ApaG is a bacterial protein, and the sequence targeted here may represent a single domain of it. The site addressed by the antibody Fv is a surface of beta strands and adjoining loops, where hydrophobic side chains lie among charged ones.

Target sequence: MITEVTEGIKISVDTAYEPTHSQPVNSMFLFSYTITIENCGSETVRLLRRHWHIFESSGEKREVEGKGVVGEQPTLDPGDSHEYTSACDLSTEIGKMHGTYLMERSNTGERFYVNIPEFVMVVPHALN

Starting Fv: VH: QVQLQESGPGLVKPSETLSLTCTVSGFFKRFFKWHWVRQAPGKGLEWLGVINYKGKTDYNTPFTSRLTISVDTSKNQFSLKLSSVTAADTAVYYCARSLNQLIEHWGQGTLVTVSS VL: EIVLTQSPDFQSVTPKEKVTITCRASQSVEINLHWYQQKPDQSPKLLIKHASQLLSGIPSRFSGSGSGTDFTLTINSLEAEDAATYYCQQTEDYPLTFGQGTKLEIK

Co-folded model of the target and the binder:
Amino acid sequence: MITEVTEGIKISVDTAYEPTHSQPVNSMFLFSYTITIENCGSETVRLLRRHWHIFESSGEKREVEGKGVVGEQPTLDPGDSHEYTSACDLSTEIGKMHGTYLMERSNTGERFYVNIPEFVMVVPHALN
Amino acid sequence: QVQLQESGPGLVKPSETLSLTCTVSGFFKRFFKWHWVRQAPGKGLEWLGVINYKGKTDYNTPFTSRLTISVDTSKNQFSLKLSSVTAADTAVYYCARSLNQLIEHWGQGTLVTVSS
Amino acid sequence: EIVLTQSPDFQSVTPKEKVTITCRASQSVEINLHWYQQKPDQSPKLLIKHASQLLSGIPSRFSGSGSGTDFTLTINSLEAEDAATYYCQQTEDYPLTFGQGTKLEIK
Repeated sequence: MITEVTEGIKISVDTAYEPTHSQPVNSMFLFSYTITIENCGSETVRLLRRHWHIFESSGEKREVEGKGVVGEQPTLDPGDSHEYTSACDLSTEIGKMHGTYLMERSNTGERFYVNIPEFVMVVPHALN
Repeated sequence: QVQLQESGPGLVKPSETLSLTCTVSGFFKRFFKWHWVRQAPGKGLEWLGVINYKGKTDYNTPFTSRLTISVDTSKNQFSLKLSSVTAADTAVYYCARSLNQLIEHWGQGTLVTVSS
Repeated sequence: EIVLTQSPDFQSVTPKEKVTITCRASQSVEINLHWYQQKPDQSPKLLIKHASQLLSGIPSRFSGSGSGTDFTLTINSLEAEDAATYYCQQTEDYPLTFGQGTKLEIK
């Protein structure tokens, strides 16, 4: 589990390879990731958008940007947390992701970015 | 490879409830969502709604009063109930699975005709 | 609700020609616009995700472009097997919505 804090917002990431939903013979490798977003600050915030940067060992790069996370825009009071699971398909056995969330302070409307820590996605046999 | 298969009656009388089940090969993972989409003969695709593994739903606005989507993870099934049907509900009904909001896997579709 | 308007509704085309289909969103969907192909009596098939990302196994003659509200699907050298109805779909906001479809036929 990898963790980073930005302006009182704690982002924790766990990842796993999903062999039952991967197709190695067709170069499709699925990884799930579980994100925990915790408001350790003193103000209520709302998650507006996500922005991912995805890199593969082949040198391929792509981005995913969109509203919310898995169809939700959670509002977090101080001490609240939100957990969600999503997945990323790679065409290689090794890759990494990092990104940001766009957050909004509910009382002021001020927007700020929260870092999502970089995490590595590796098919288990490629670790040898 | 995931497979989705719709099942249910092909003929439903007006004012009754249309009921379909989608059987899924494979496990219900937390990161998948399950959709119903329909297509009237000769017409376009119409998204009806979605359900997650916990039973949380989102419905297309015209259907909020008539549509119920439910999930039974122990049977690898999710279902559709559409009440008070009319001839306008005649369509091919597809079940589908999404990852990251994106529907990539579709069932074969089943035609449901609403007729007296 | 985000409305997607495709153009044209119908096009009769000659093999080997370039085909362009457009999709206009009523509000920005950023890059959350996807393209499906549906052949007669078949389920839809995803061709392009996130405006421009071609799915594995889809011929390279297909390409997509755009962001925000204006999107384009291009078939650079039409094959007979490409005769189908094409739909754009957005995943920016619920309800998820499709364009009305563009039917391509072979002359």

Nothing here is measured in a laboratory: the structures are predicted, and each effect is judged by how the model rates the interface. Residues are numbered sequentially along each chain, without an antibody numbering scheme.

At the outset, heavy CDR-H1 and CDR-H3 meet the target strand T85 to A87, with CDR-H1 also reaching the loop around target H21. The light chain faces a charged region that includes target R49, E65, K67 and D89.

## Step 1: Heavy 32 and 97, light 30

With heavy F32->Y/R97->T and light E30->L, the modelled interface improves. In CDR-L1, leucine packs against target E65 where glutamate had placed a like charge, so relief of repulsion is a plausible contributor. Heavy Y32 keeps the aromatic contact with target H21, while heavy T97 gives up only a marginal one. All three swaps are carried forward.

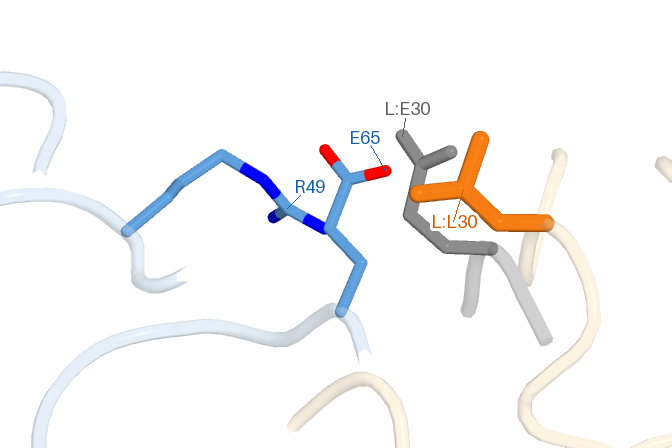
Light E30->L beside target R49 and E65, with the old side chain gray, the new one orange and target residues blue. Each close-up shows one of several predicted models, with close polar atoms joined by dashes; the discussion ignores those that don't recur across predictions.

## Step 2: Heavy 100, light 56 and 92

Heavy N100->T with light S56->D/E92->D gives a much poorer predicted binder than the best design so far. In CDR-H3, threonine loses the asparagine's hydrogen bonds to target S86 and the A87 backbone. Light D56 remains peripheral, and light D92 retains the salt bridge to target R49. The lost bonds or the shorter acid could be responsible, and the set is discarded.

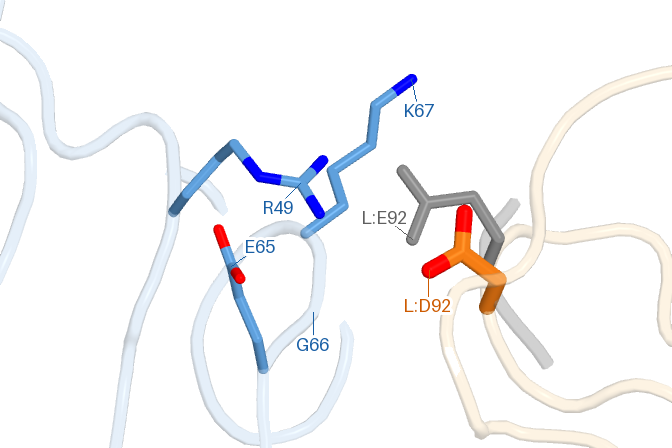
Light E92->D with target R49, E65, G66 and K67.

## Step 3: Light 92

After light E92->Q alone, predicted affinity is far lower. Glutamine is similar in size to this CDR-L3 glutamate but lacks the charge that pairs with target R49. The complex can no longer be placed reliably, which suggests that the charge helps anchor the light chain. Glutamate stays.

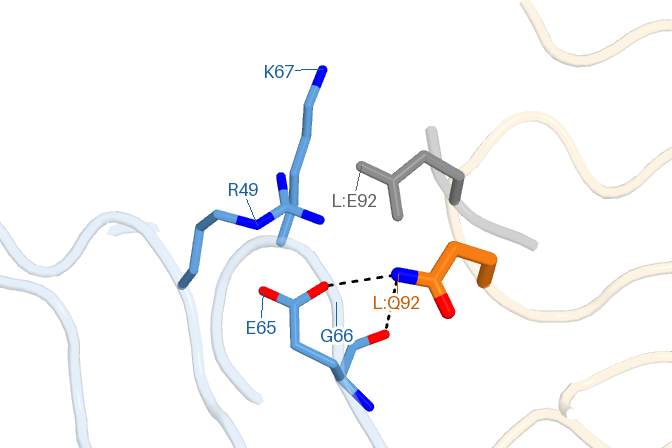
Light E92->Q near target R49 and K67.

## Step 4: Heavy 53 and 54, light 32

Heavy Y53->W/K54->R with light N32->R makes the modelled interaction much weaker. Beforehand, heavy Y53 in CDR-H2 grazes the target, while heavy K54 and light N32 hydrogen-bond to the backbones of target E83 and E65, respectively. The larger replacements may fit poorly, but no dependable pose is available to show this, and none is kept.

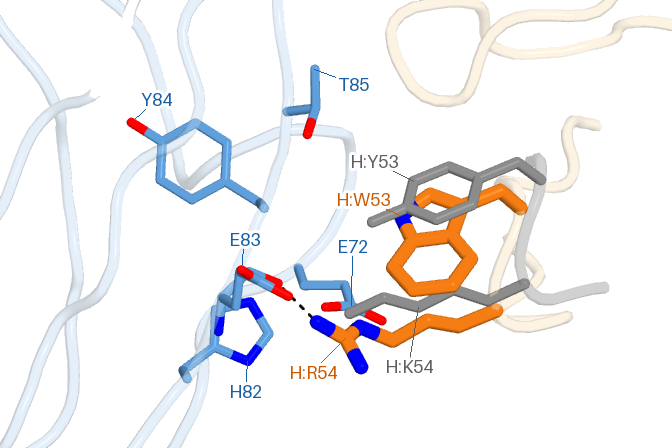
Heavy Y53->W/K54->R with target E72 and H82 to T85.

## Step 5: Heavy 54 and 99, light 92

Under heavy K54->H/L99->F and light E92->W, the modelled interface deteriorates sharply. The original residues contact target E83, A87 and R49, respectively, whereas the variant's placement is too uncertain to read. Tryptophan cannot form the salt bridge, echoing step 3, although the heavy swaps may add to the cost. The set is dropped.

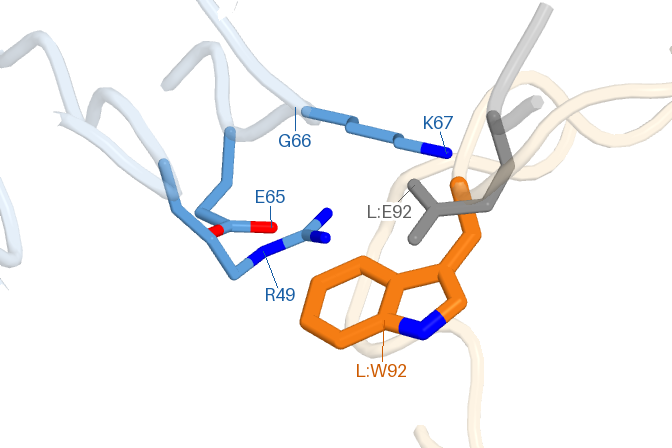
Light E92->W alongside target R49 and E65 to K67.

## Step 6: Light 53

Light Q53->Y leaves predicted affinity essentially unchanged. Both side chains rest against target R62 from CDR-L2, so the position appears to tolerate either an amide or a ring. A backbone hydrogen bond appears between heavy Q1 and target T20 without evident benefit, and glutamine is retained.

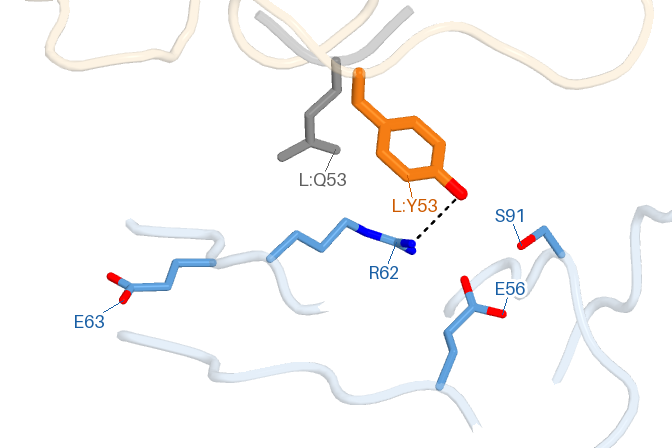
Light Q53->Y with target E56, R62, E63 and S91.

## Step 7: Heavy 101

Heavy Q101->L yields a better predicted binder. The CDR-H3 glutamine only skims target R50 and G71, whereas leucine packs against target V70, probably a better match for that nonpolar side chain. Heavy K33 gains a hydrogen bond to the target V70 backbone and light Y94 meets target G71, although heavy N100 loses its hydrogen bonds. The swap joins the best design so far.

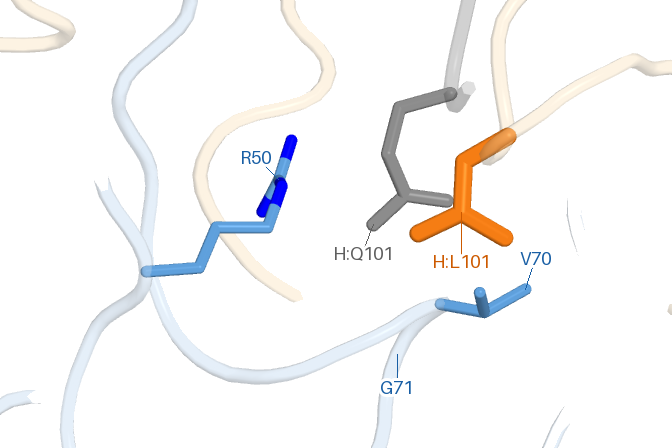
Heavy Q101->L among target R50, V70 and G71.

## Step 8: Heavy 27, light 32 and 49

The predicted effect of heavy F27->R with light N32->H/K49->N is strongly negative. Arginine abandons the phenylalanine's packing against target T20 and H21, and light N49 loses the salt bridge to target D89. Light H32 preserves the bond to the target E65 backbone and adds contact with G66, making the other swaps likelier causes. All are rejected.

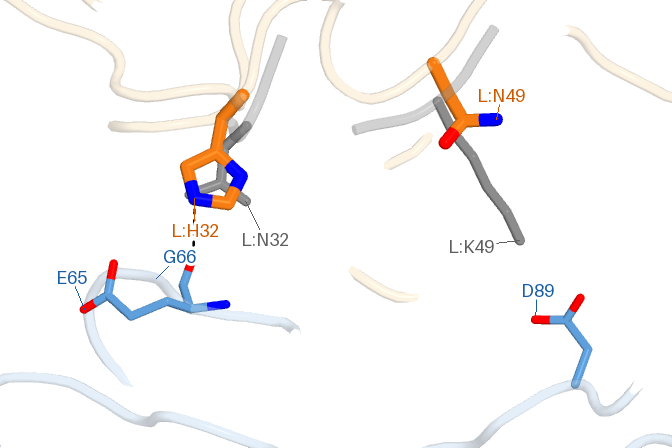
Light N32->H/K49->N with target E65, G66 and D89.

## Step 9: Heavy 53, light 92 and 93

Combining heavy Y53->H with light E92->N/D93->K leaves predicted affinity far lower. Heavy Y53 has no stable contact to lose, but the two CDR-L3 acids pair with target R49 and K67. Neutralizing one and reversing the other presumably spoils this charge match, though the variant has no trustworthy pose. It is set aside.

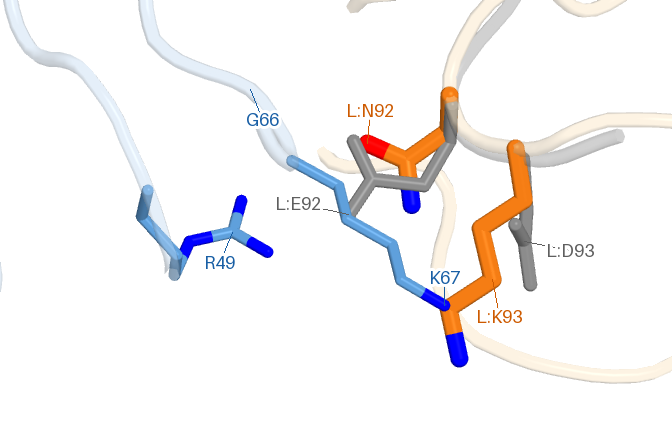
Light E92->N/D93->K, laid onto the earlier design's pose, with target R49, G66 and K67.

## Step 10: Heavy 29 and 99, light 30

With heavy K29->E/L99->I and light L30->T, the modelled interaction gets stronger. Heavy E29 trades a salt bridge with target E18 for a hydrogen bond to target H21, despite now lying near a like charge. Heavy I99 extends its packing from target A87 to target L30. Light T30 replaces packing with hydrogen bonds to the side chain and backbone of target E65. Together these gains apparently outweigh the repulsion, and all three swaps are kept.

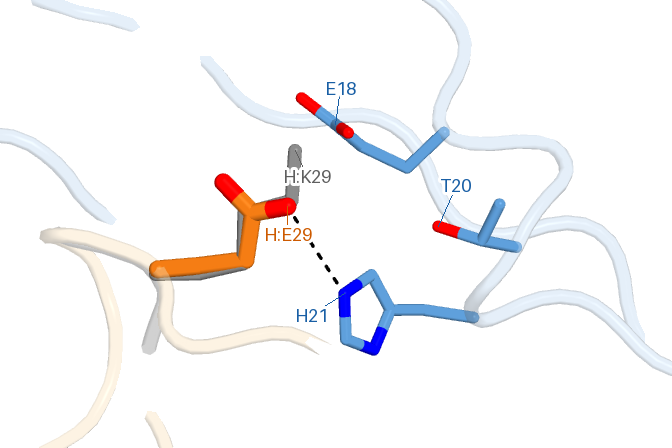
Heavy K29->E beside target E18, T20 and H21.

## Step 11: Light 49

Light K49->S produces a poorer predicted binder. This framework lysine forms a salt bridge with target D89 while lying near the positive target R62, and serine makes neither contact. The attraction seems to be worth more than the repulsion costs, and lysine remains.

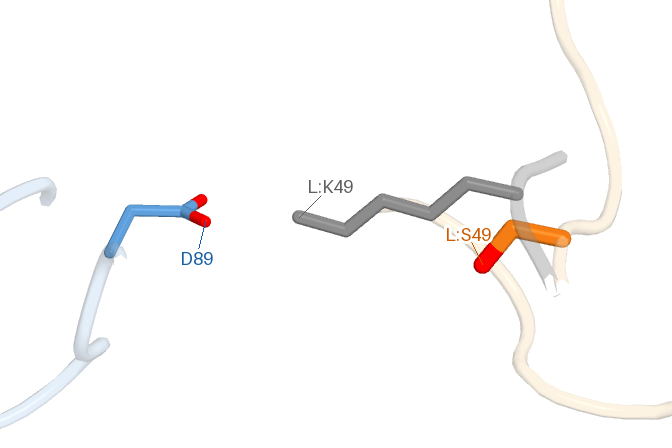
Light K49->S with target D89.

## Step 12: Heavy 31

Heavy F31->H makes the modelled interface deteriorate severely. The CDR-H1 phenylalanine spans target E18, H21, L30, S32 and T85 to A87, of which histidine keeps only the last stretch. Heavy L101 also loses contact with target V70. A smaller, more polar ring probably fills this partly hydrophobic patch less well, and the swap is rejected.

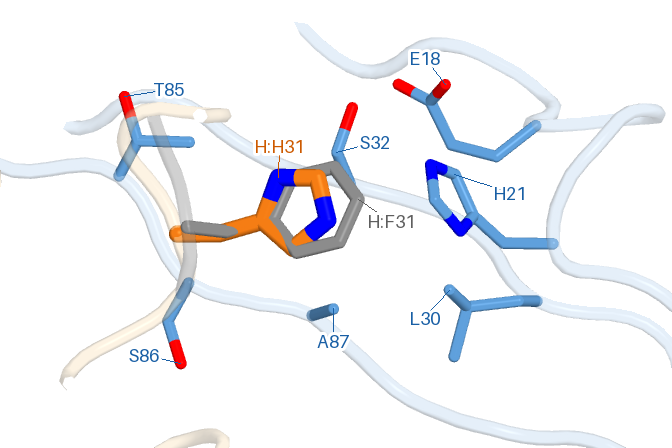
Heavy F31->H amid target H21, L30, S32 and T85 to A87.

## Step 13: Heavy 30 and 56, light 92

For heavy R30->K/K56->E with light E92->A, the predicted effect is negative. Heavy K30 exchanges a salt bridge with target E83 for packing against T85, and heavy E56 brings a like charge to target E72, where lysine had packed. Light A92 loses both the bridge to target R49 and a bond to the K67 backbone. The costs cannot be separated, and nothing is retained.

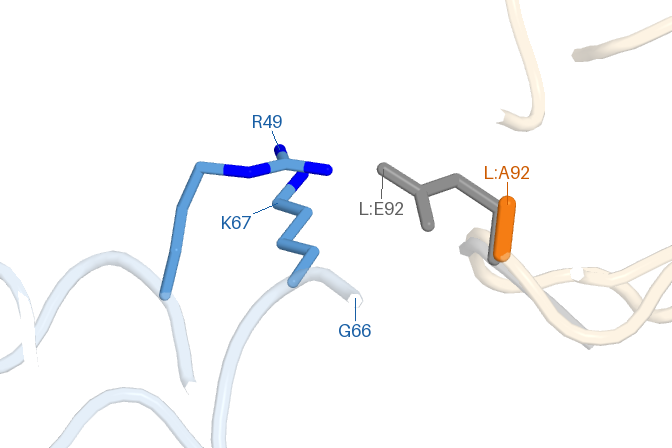
Light E92->A near target R49, G66 and K67.

## Step 14: Light 30, 92 and 93

Light T30->R/E92->D/D93->E makes the modelled interaction far weaker. Arginine replaces the threonine's hydrogen bonds with a salt bridge to target E65, but presses against the positive target R49. Both acids keep their bridges, while heavy L101 loses target V70. Repulsion or altered acid reach may explain the result, and the swaps are dropped.

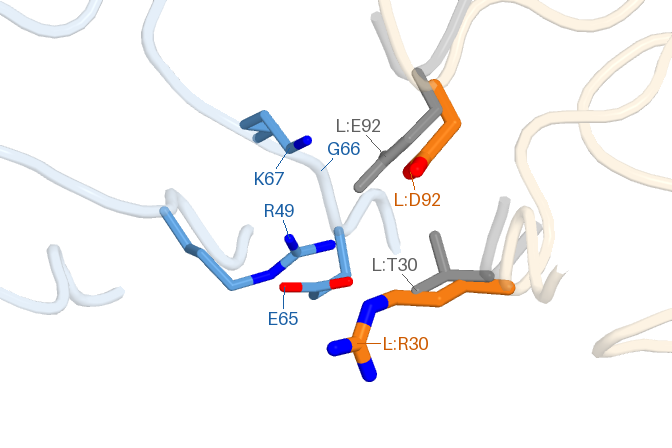
Light T30->R/E92->D with target R49, E65 and K67.

## Step 15: Heavy 33

Predicted affinity after heavy K33->R is about the same. Arginine preserves the lysine's packing against target V70 but not its backbone hydrogen bond, suggesting that the bond adds little here. The best design so far is unchanged.

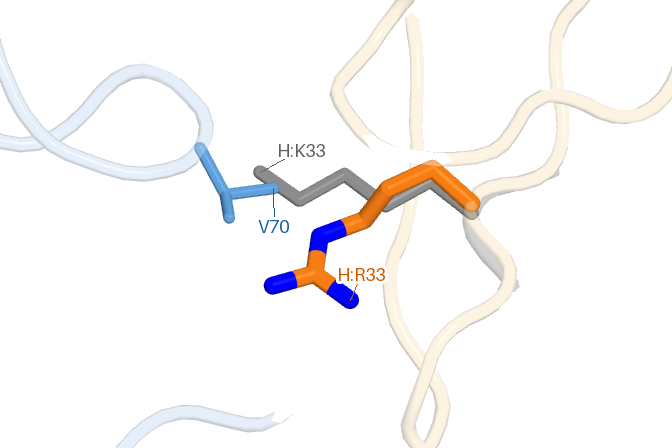
Heavy K33->R beside target V70.

## Step 16: Heavy 30, 33 and 100

With heavy R30->K/K33->R/N100->D, predicted affinity is higher. Heavy N100 by now only brushes the target, whereas aspartate forms a salt bridge with target R50. Heavy K30 again trades target E83 for T85, and heavy R33 stays against target V70. Since heavy K33->R alone is neutral, the new charge pair is an appealing explanation, though it is not tested separately. All three swaps are adopted.

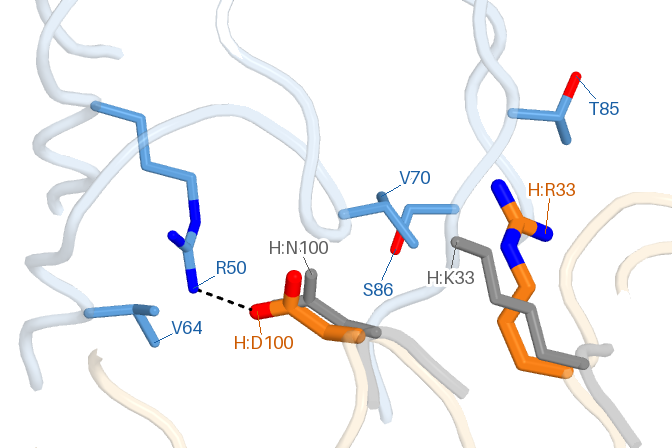
Heavy K33->R/N100->D with target R50, V70 and S86.

## Step 17: Heavy 27, 31 and 32

Heavy F27->I/F31->N/Y32->T gives a far poorer predicted binder. Of the phenylalanine's broad footprint, heavy N31 retains only target S86. Heavy T32 loses its hold on target H21, although position 27, previously marginal, gains a backbone hydrogen bond there. Packing by heavy I99, heavy L101 and light Y94 also recedes, suggesting that the CDR-H1 rings help seat the wider interface. The set is discarded.

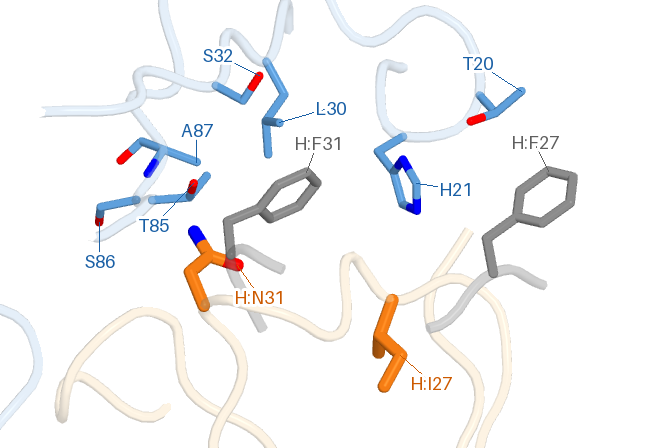
Heavy F27->I/F31->N with target T20, H21, L30 and T85 to A87.

## The resulting design

The best design overall comes from step 16 and is a far better predicted binder than the start, with a confidently modelled interface. It carries heavy K29->E/R30->K/F32->Y/K33->R/R97->T/L99->I/N100->D/Q101->L and light E30->T.

Final Fv: VH: QVQLQESGPGLVKPSETLSLTCTVSGFFEKFYRWHWVRQAPGKGLEWLGVINYKGKTDYNTPFTSRLTISVDTSKNQFSLKLSSVTAADTAVYYCATSIDLLIEHWGQGTLVTVSS VL: EIVLTQSPDFQSVTPKEKVTITCRASQSVTINLHWYQQKPDQSPKLLIKHASQLLSGIPSRFSGSGSGTDFTLTINSLEAEDAATYYCQQTEDYPLTFGQGTKLEIK

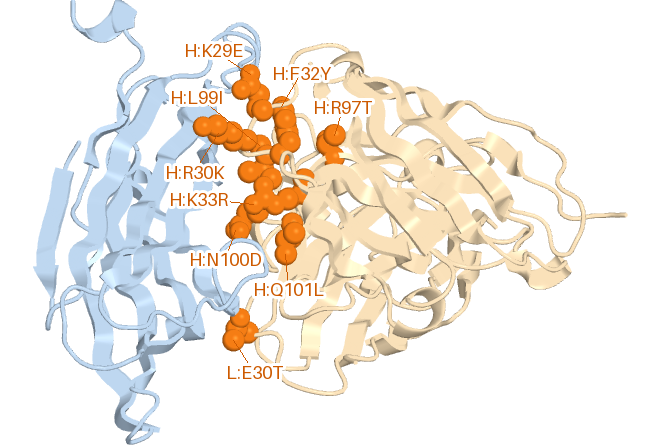
The final complex, with the target pale blue, the binder pale orange and side chains that differ from the start as orange spheres.

The predictions favor hydrophobic heavy-chain contacts supported by matched charges. Single swaps give the firmest evidence: phenylalanine at heavy 31 over target L30, S32 and T85 to A87, leucine at heavy 101 against target V70, glutamate at light 92 for target R49, and lysine at light 49 for target D89.

Combined swaps more tentatively favor aspartate at heavy 100 for target R50, isoleucine at heavy 99 for target L30 and A87, and an acid at light 93 for target K67. They also point to a small neutral hydrogen-bonding residue at light 30 for target E65, and to side chains at heavy 29 and 32 that both pack against and hydrogen-bond to target H21. Heavy 33 accepts lysine or arginine, and light 53 glutamine or tyrosine.

The predictions disfavor smaller polar residues at heavy 31, loss of the light 49 charge and, less certainly, either charge at light 30. Every variant that replaces light E92 fares worse, even the combinations in which aspartate preserves the salt bridge, so side-chain length may matter there as well as charge.